The target is an alpha/beta fold hydrolase from Nocardioides: MDIILIPGLWLTAPSWDSVAGGLEKAGHVPHALTLPGMHSPDGRRHGVTRQDHVDAVVAAVDAVDGGRPVLLVGHSMGGVLAWAAAAERLDRVSGVVFVASEPAVPEQSASMFPVVGDDVPLPPWGFFDDEMVADLDDDLRSRIRDEAVPSPVRAVTDGLSFDGGEGDRLHDLPVTMVTAEYDAAQLQQWVAAGESGTEEIARLRAVTWVDLHSGHWPQYSRVDDTVDAVLGAVLRA

The starting nanobody, numbered sequentially along its chain, is: EVQLVESGGGLVQAGGSLRLSCVASGIISYLNVMAWYRQPPGNERDWVATIHRFGSLYADSVKGRFTVSRDNAKNTLYLQMNSLEPEDTATYYCWDEDKDIWGQGTLVTVSS

In silico complex, binder last:
Amino acid sequence: MDIILIPGLWLTAPSWDSVAGGLEKAGHVPHALTLPGMHSPDGRRHGVTRQDHVDAVVAAVDAVDGGRPVLLVGHSMGGVLAWAAAAERLDRVSGVVFVASEPAVPEQSASMFPVVGDDVPLPPWGFFDDEMVADLDDDLRSRIRDEAVPSPVRAVTDGLSFDGGEGDRLHDLPVTMVTAEYDAAQLQQWVAAGESGTEEIARLRAVTWVDLHSGHWPQYSRVDDTVDAVLGAVLRA
Amino acid sequence: EVQLVESGGGLVQAGGSLRLSCVASGIISYLNVMAWYRQPPGNERDWVATIHRFGSLYADSVKGRFTVSRDNAKNTLYLQMNSLEPEDTATYYCWDEDKDIWGQGTLVTVSS
């Protein structure tokens, strides 16, 4: 199966290398992306939009020959991109996996992270809540820091506009929620309570929950478990 | 409707510490954006700190002295205030940004 791997903020295609290796061993074809503005730490990010990032995911879907169905796997903010891209390509996308991520239709907002000009650099590790980074030892923290590239500011601040399509088909897609720093029971409790940010989750009609009990970057800290979650999603797609 | 109730305010001498609590009557999810504001006597409300799913942000005037945290199991937001100064004297308010709900406030008085 063709599997498109979408990094979150600060990350590029190499952040998926270990997971992609596991998927290849299982006989699948992973396609890890580097999004617009992320090819170099010194690259130009001025004017790069969140929609440009969505368009890059859509282009990756379209590039899969023969019109074959594809699985989208998004980490963190990459899951938001996956959801928007799935909405644009409902006839091509057979499922979506959210790794430390949730489906959402983002609104225009201020950056939740410190901004430097047109860049949102990876913050110091002390910025993040303990649960997010608890499973990152010194070696993993150094690897992530060395591999990180600033994200375009508009990739964090822009809103998106899309819907579920005819017959609300988007919310019929097989979805796998890979929960990380909080668990599936907590998230489902928030959904049942109607908490802000759970609106898209509440509309899903074919959801599978996979609990890692990891930090925010299981593609680094929980590689085998992340591969297993994606392989499970391939079977349901 | 969720209601927010602050507590832990009081009179403290300069250099002292206080811990404020904000208890919600309903669920506070990890996904919520919550904040602390303060209103010094005779002044406007000033932003103090924000907590969101990835981390916390602080006003320059409180960085290194104040820490915001939350306990989702108890539906409670905290503000740990250390090295208090007379300029920290204010009514402190908890705010749920997503629901646009404010607490009633708790008074902190820092004497010199």

All structures and binding changes here are a computational model's predictions, not experimental observations.

## Position 29

What does S29D do in the binder's CDR1? Predicted binding is far weaker. S29 lies against the target's W190 and E195, and the aspartate candidate cannot be placed reliably. Repulsion from E195 is a plausible cause, though the uncertain structure cannot confirm it.

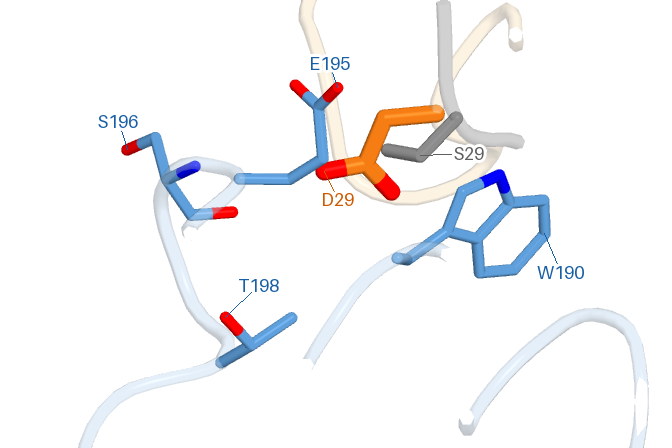
S29D near the target's W190 and E195, with the old side chain gray, the new one orange and target residues blue. Only one of the repeated predictions is pictured each time, with dashes for its possible hydrogen bonds; only those that persist from model to model count as bonds in the text.

## Position 31

Can L31H, also in CDR1, improve on leucine? The candidate is inferior by the score. L31 touches the target's W190, while the histidine's placement is uncertain. A polar ring may be a poor partner for this hydrophobic surface.

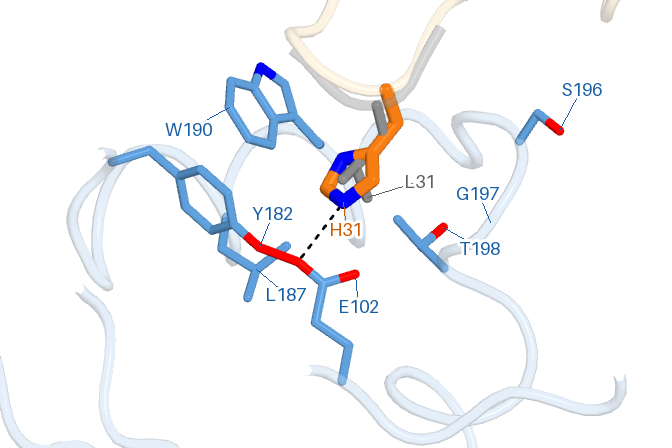
L31H with the target's Y182, L187 and W190.

## Position 30

What happens when Y30F removes a hydroxyl from CDR1? Predicted binding is essentially unchanged. Both rings meet the target's E181, Y182 and W190, so the hydroxyl seems to add little. The starting sequence remains the working design.

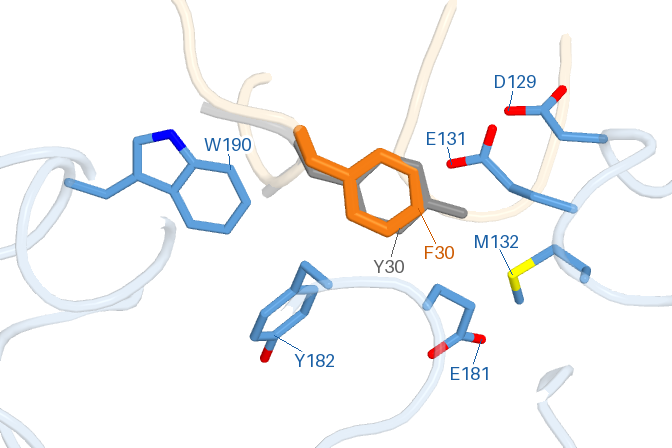
Y30F with the target's E181, Y182 and W190.

## Positions 30 and 57

How does Y30W fare together with L57M in CDR2? By the score, it is about level with the working design. Tryptophan keeps tyrosine's partners and adds the target's E131. L57 rests on the target's F127, whereas methionine only grazes M112. The effects may be small or may cancel, and neither substitution is kept.

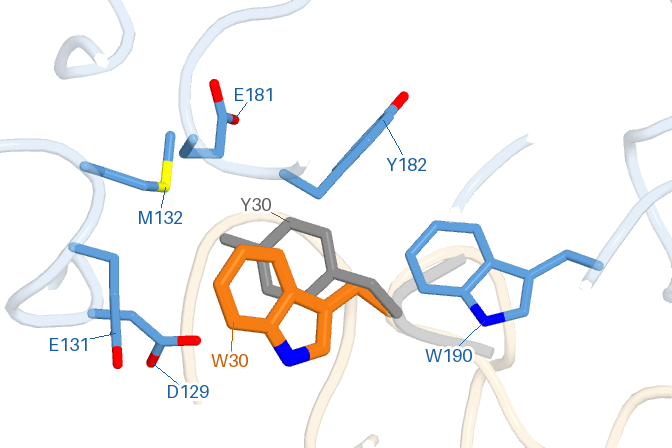
Y30W with the target's E131, E181, Y182 and W190.

## Position 31 again

What about L31F? Predicted binding is stronger, and this becomes the working design. Where leucine meets only the target's W190, phenylalanine also reaches E102, Y182, L187 and T198, although the binder's Y30 loses E181. A larger nonpolar ring appears to fill this partly aromatic pocket more completely.

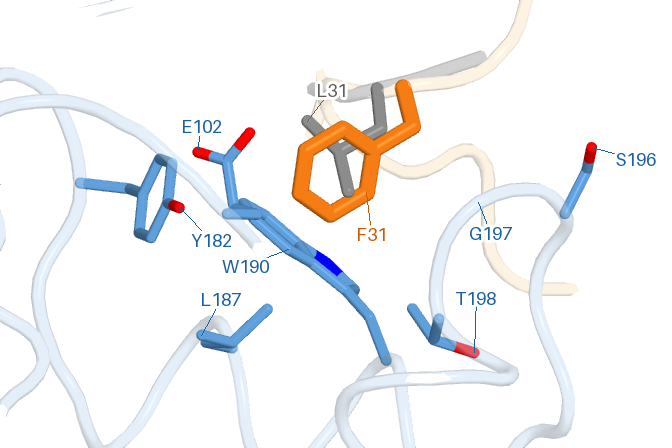
L31F among the target's E102, Y182, L187, W190 and T198.

## Positions 56 and 98

Do S56T in CDR2 and D98E in CDR3 help? The pair is inferior by the score. T56 turns a faint contact with the target's F127 into a hydrogen bond between backbones, and E98 adds a hydrogen bond to S196, which aspartate simply touches. However, the binder's F31 loses the target's Y182, and its F54 loses a backbone hydrogen bond to D129. These losses may outweigh the gains, but neither substitution can be blamed alone.

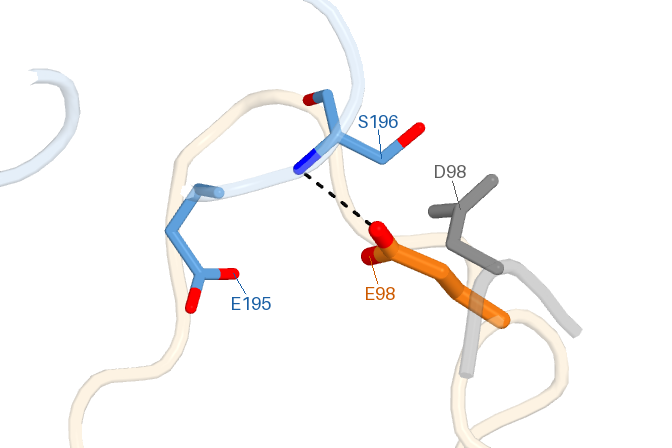
D98E near the target's E195 and S196.

## Position 54

What follows when F54K puts a charge into CDR2? Predicted binding becomes much weaker. F54 nestles among the target's M112, F113, M132 and H216, with a backbone hydrogen bond to D129. Lysine keeps only H216, to which it hydrogen bonds, and the binder's H52 loses its hold on F127 and its hydrogen bond to M112. One polar link is probably poor compensation for a buried ring.

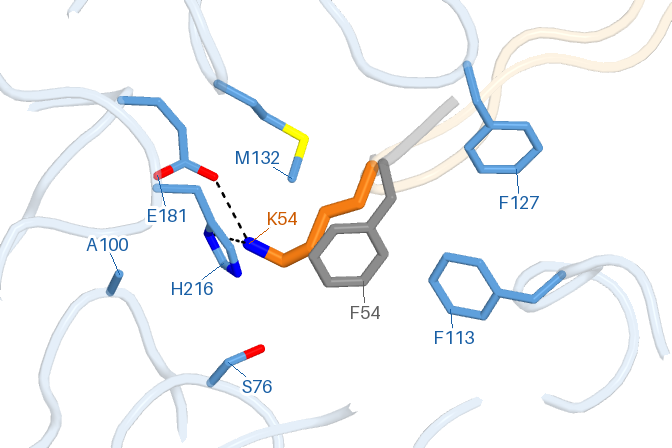
F54K with the target's F113, M132 and H216.

## Positions 28 and 98

Is anything gained by I28G in CDR1 with D98T? No, predicted binding is weaker. Either residue at 28 only brushes the target's W190 and E195, and threonine largely lets go of S196. The binder's I27, S29 and F31 lose Q189, W190 and Y182 respectively. Glycine may loosen the loop, though its effect cannot be separated from threonine's.

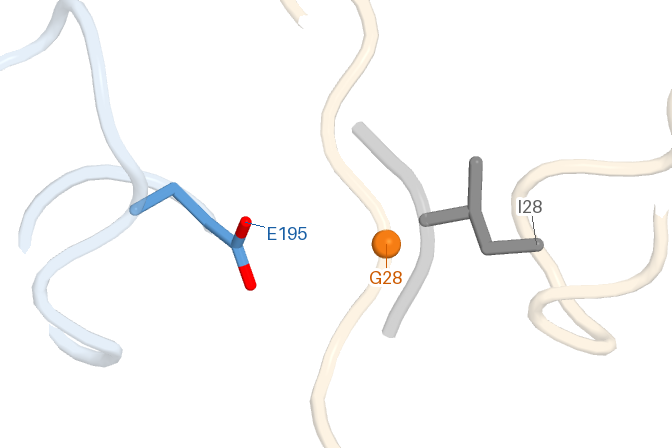
I28G near the target's E195.

## Ring size at 31

How does F31W compare with the working design? It is inferior by the score. Tryptophan loses the target's E102 but keeps Y182, L187, W190 and T198, reaches G197 and hydrogen bonds to the backbone of S196. The binder's R70 even gains a salt bridge to D129. These contacts do not explain the decline; perhaps the double ring is too bulky for a comfortable fit. F31 stays.

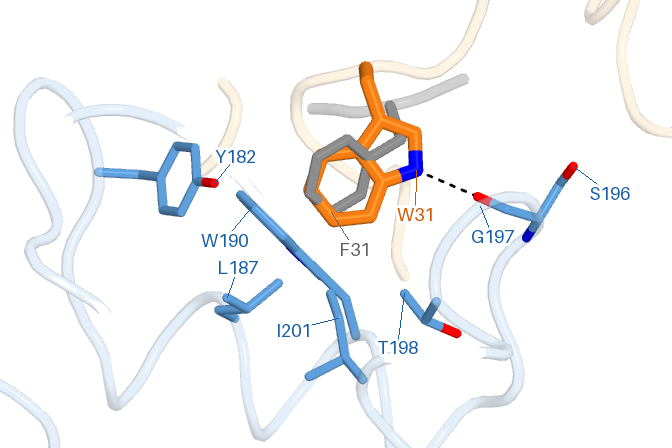
F31W among the target's Y182, L187, W190, S196, G197 and T198.

## Position 52

What does H52F do in CDR2? The candidate is superior by the score and becomes the working design. Histidine touches the target's M112 and F127 and hydrogen bonds to the M112 backbone. Phenylalanine gives up that bond but adds S109 and F113, while the binder's V33 gains Q108 and M112. The binder's F54 loses M112 and its bond to D129, so broader nonpolar contact seems worth more here than those hydrogen bonds.

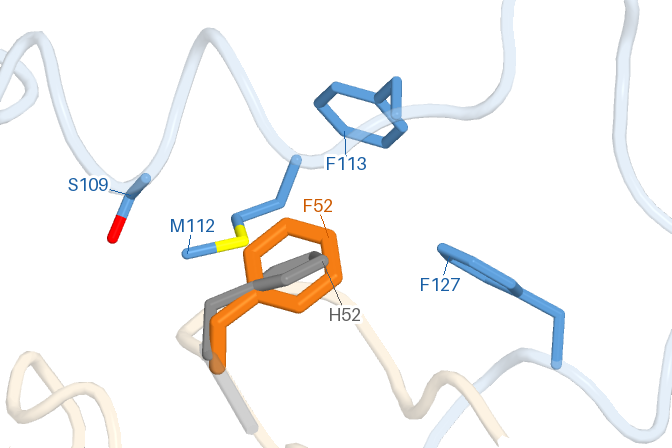
H52F with the target's S109, M112, F113 and F127.

## A hydroxyl at 52

And if F52Y adds a single hydroxyl? Predicted binding is far weaker. Of phenylalanine's partners, tyrosine retains only the target's M112, and the binder's V33 and E97 both lose Q108. The hydroxyl probably finds no room, displacing the ring. F52 stays.

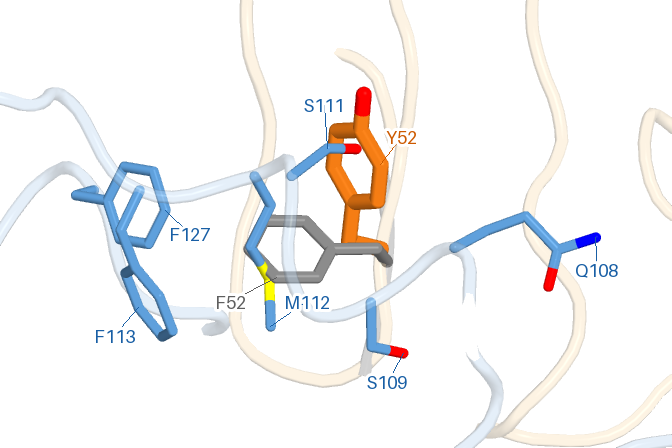
F52Y with the target's Q108, S109, M112, F113 and F127.

## Position 55

What comes of giving CDR2 another side chain through G55Q? The candidate is greatly inferior by the score. Glycine skims the target's F127, F128 and D129. Glutamine presses against M112, F113 and F127, while the binder's F52 loses F113 and F127 and its V33 loses M112. The newcomer appears to crowd out better-suited neighbours, and the loop may also need glycine's backbone freedom.

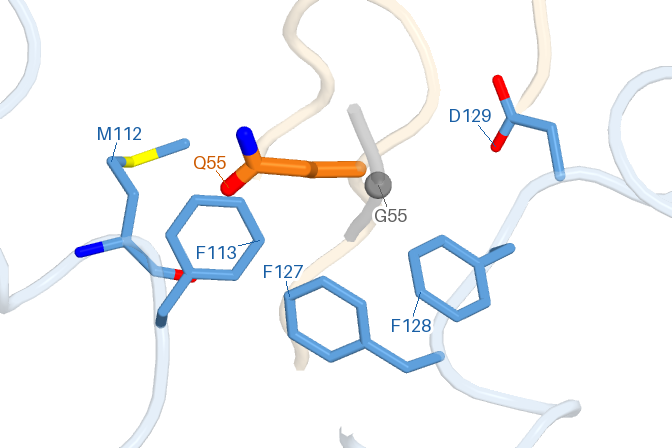
G55Q with the target's M112, F113, F127, F128 and D129.

## Positions 30 and 33

Where do Y30G and V33I, both in CDR1, lead? Predicted binding is stronger, and both enter the working design. Glycine gives up the target's E181 and Y182 and scarcely reaches W190. Isoleucine keeps valine's Q108 and M112 and adds S109. The binder's F31 gains G197 and its N32 hydrogen bonds to E195, although its E97 loses Q108. The loop may settle better without the ring, or isoleucine may fill spare room; the gain belongs to the pair.

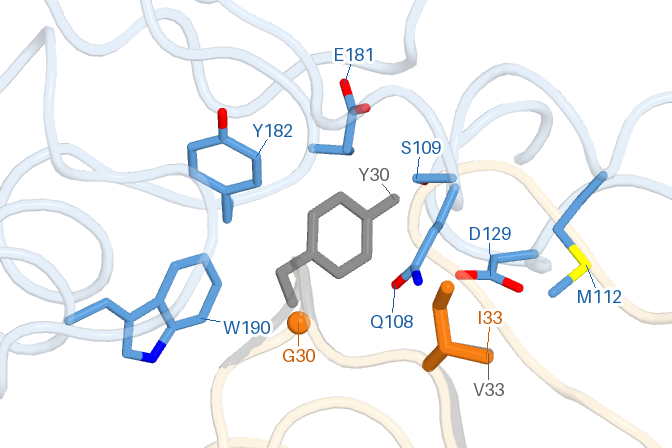
Y30G and V33I with the target's Q108, S109, M112, E181, Y182 and W190.

## Position 32

How does N32R, a positive charge in CDR1, work out? By the score, it is inferior to the working design. Asparagine's hydrogen bond to the target's E195 becomes a salt bridge, but the binder's K99 loses its own bridge to E195 and its D98 leaves S196. Arginine seems to compete for an acid that already has a partner, so N32 stays.

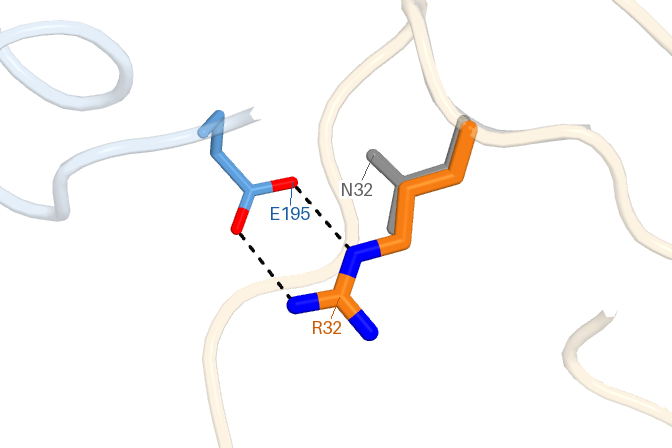
N32R beside the target's E195.

## What the target wants

The best design carries Y30G, L31F, V33I and H52F. It is far superior to the start by the score, and its interface is predicted with confidence.

Its sequence is: EVQLVESGGGLVQAGGSLRLSCVASGIISGFNIMAWYRQPPGNERDWVATIFRFGSLYADSVKGRFTVSRDNAKNTLYLQMNSLEPEDTATYYCWDEDKDIWGQGTLVTVSS

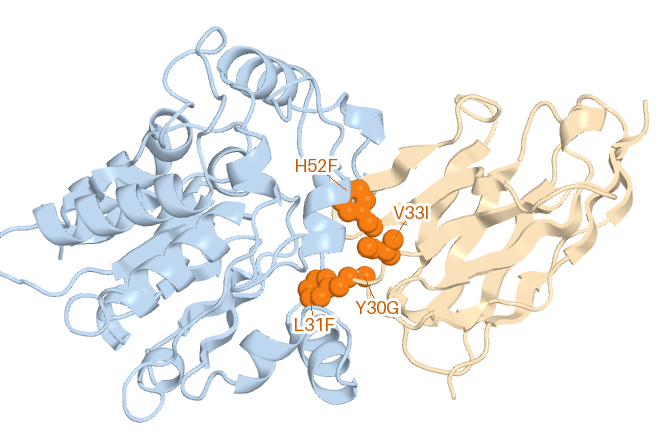
The whole final complex, with the target pale blue, the binder pale orange and side chains that differ from the start as orange spheres.

The predictions favor phenylalanine at three binder positions. F31 fills the pocket around the target's Y182, L187 and W190, F52 covers M112, F113 and F127, and F54 sits against F113, M132 and H216. Fit matters as well as aromaticity: histidine and tryptophan at 31, and histidine and tyrosine at 52, all give weaker predicted binding than phenylalanine. Position 30 needs no ring, at least when isoleucine at 33 lies against the target's Q108, S109 and M112.

Around this core, the favored design keeps a few polar links. The binder's R53 forms salt bridges with the target's E102 and E181, while its S29, N32 and K99 engage E195.

The predictions argue against an acid at 29, a competing positive charge at 32, lysine at 54 and a bulky replacement for glycine at 55. Above all, they favor substitutions that let the three phenylalanines stay seated, since a new hydrogen bond can cost more nearby than it brings.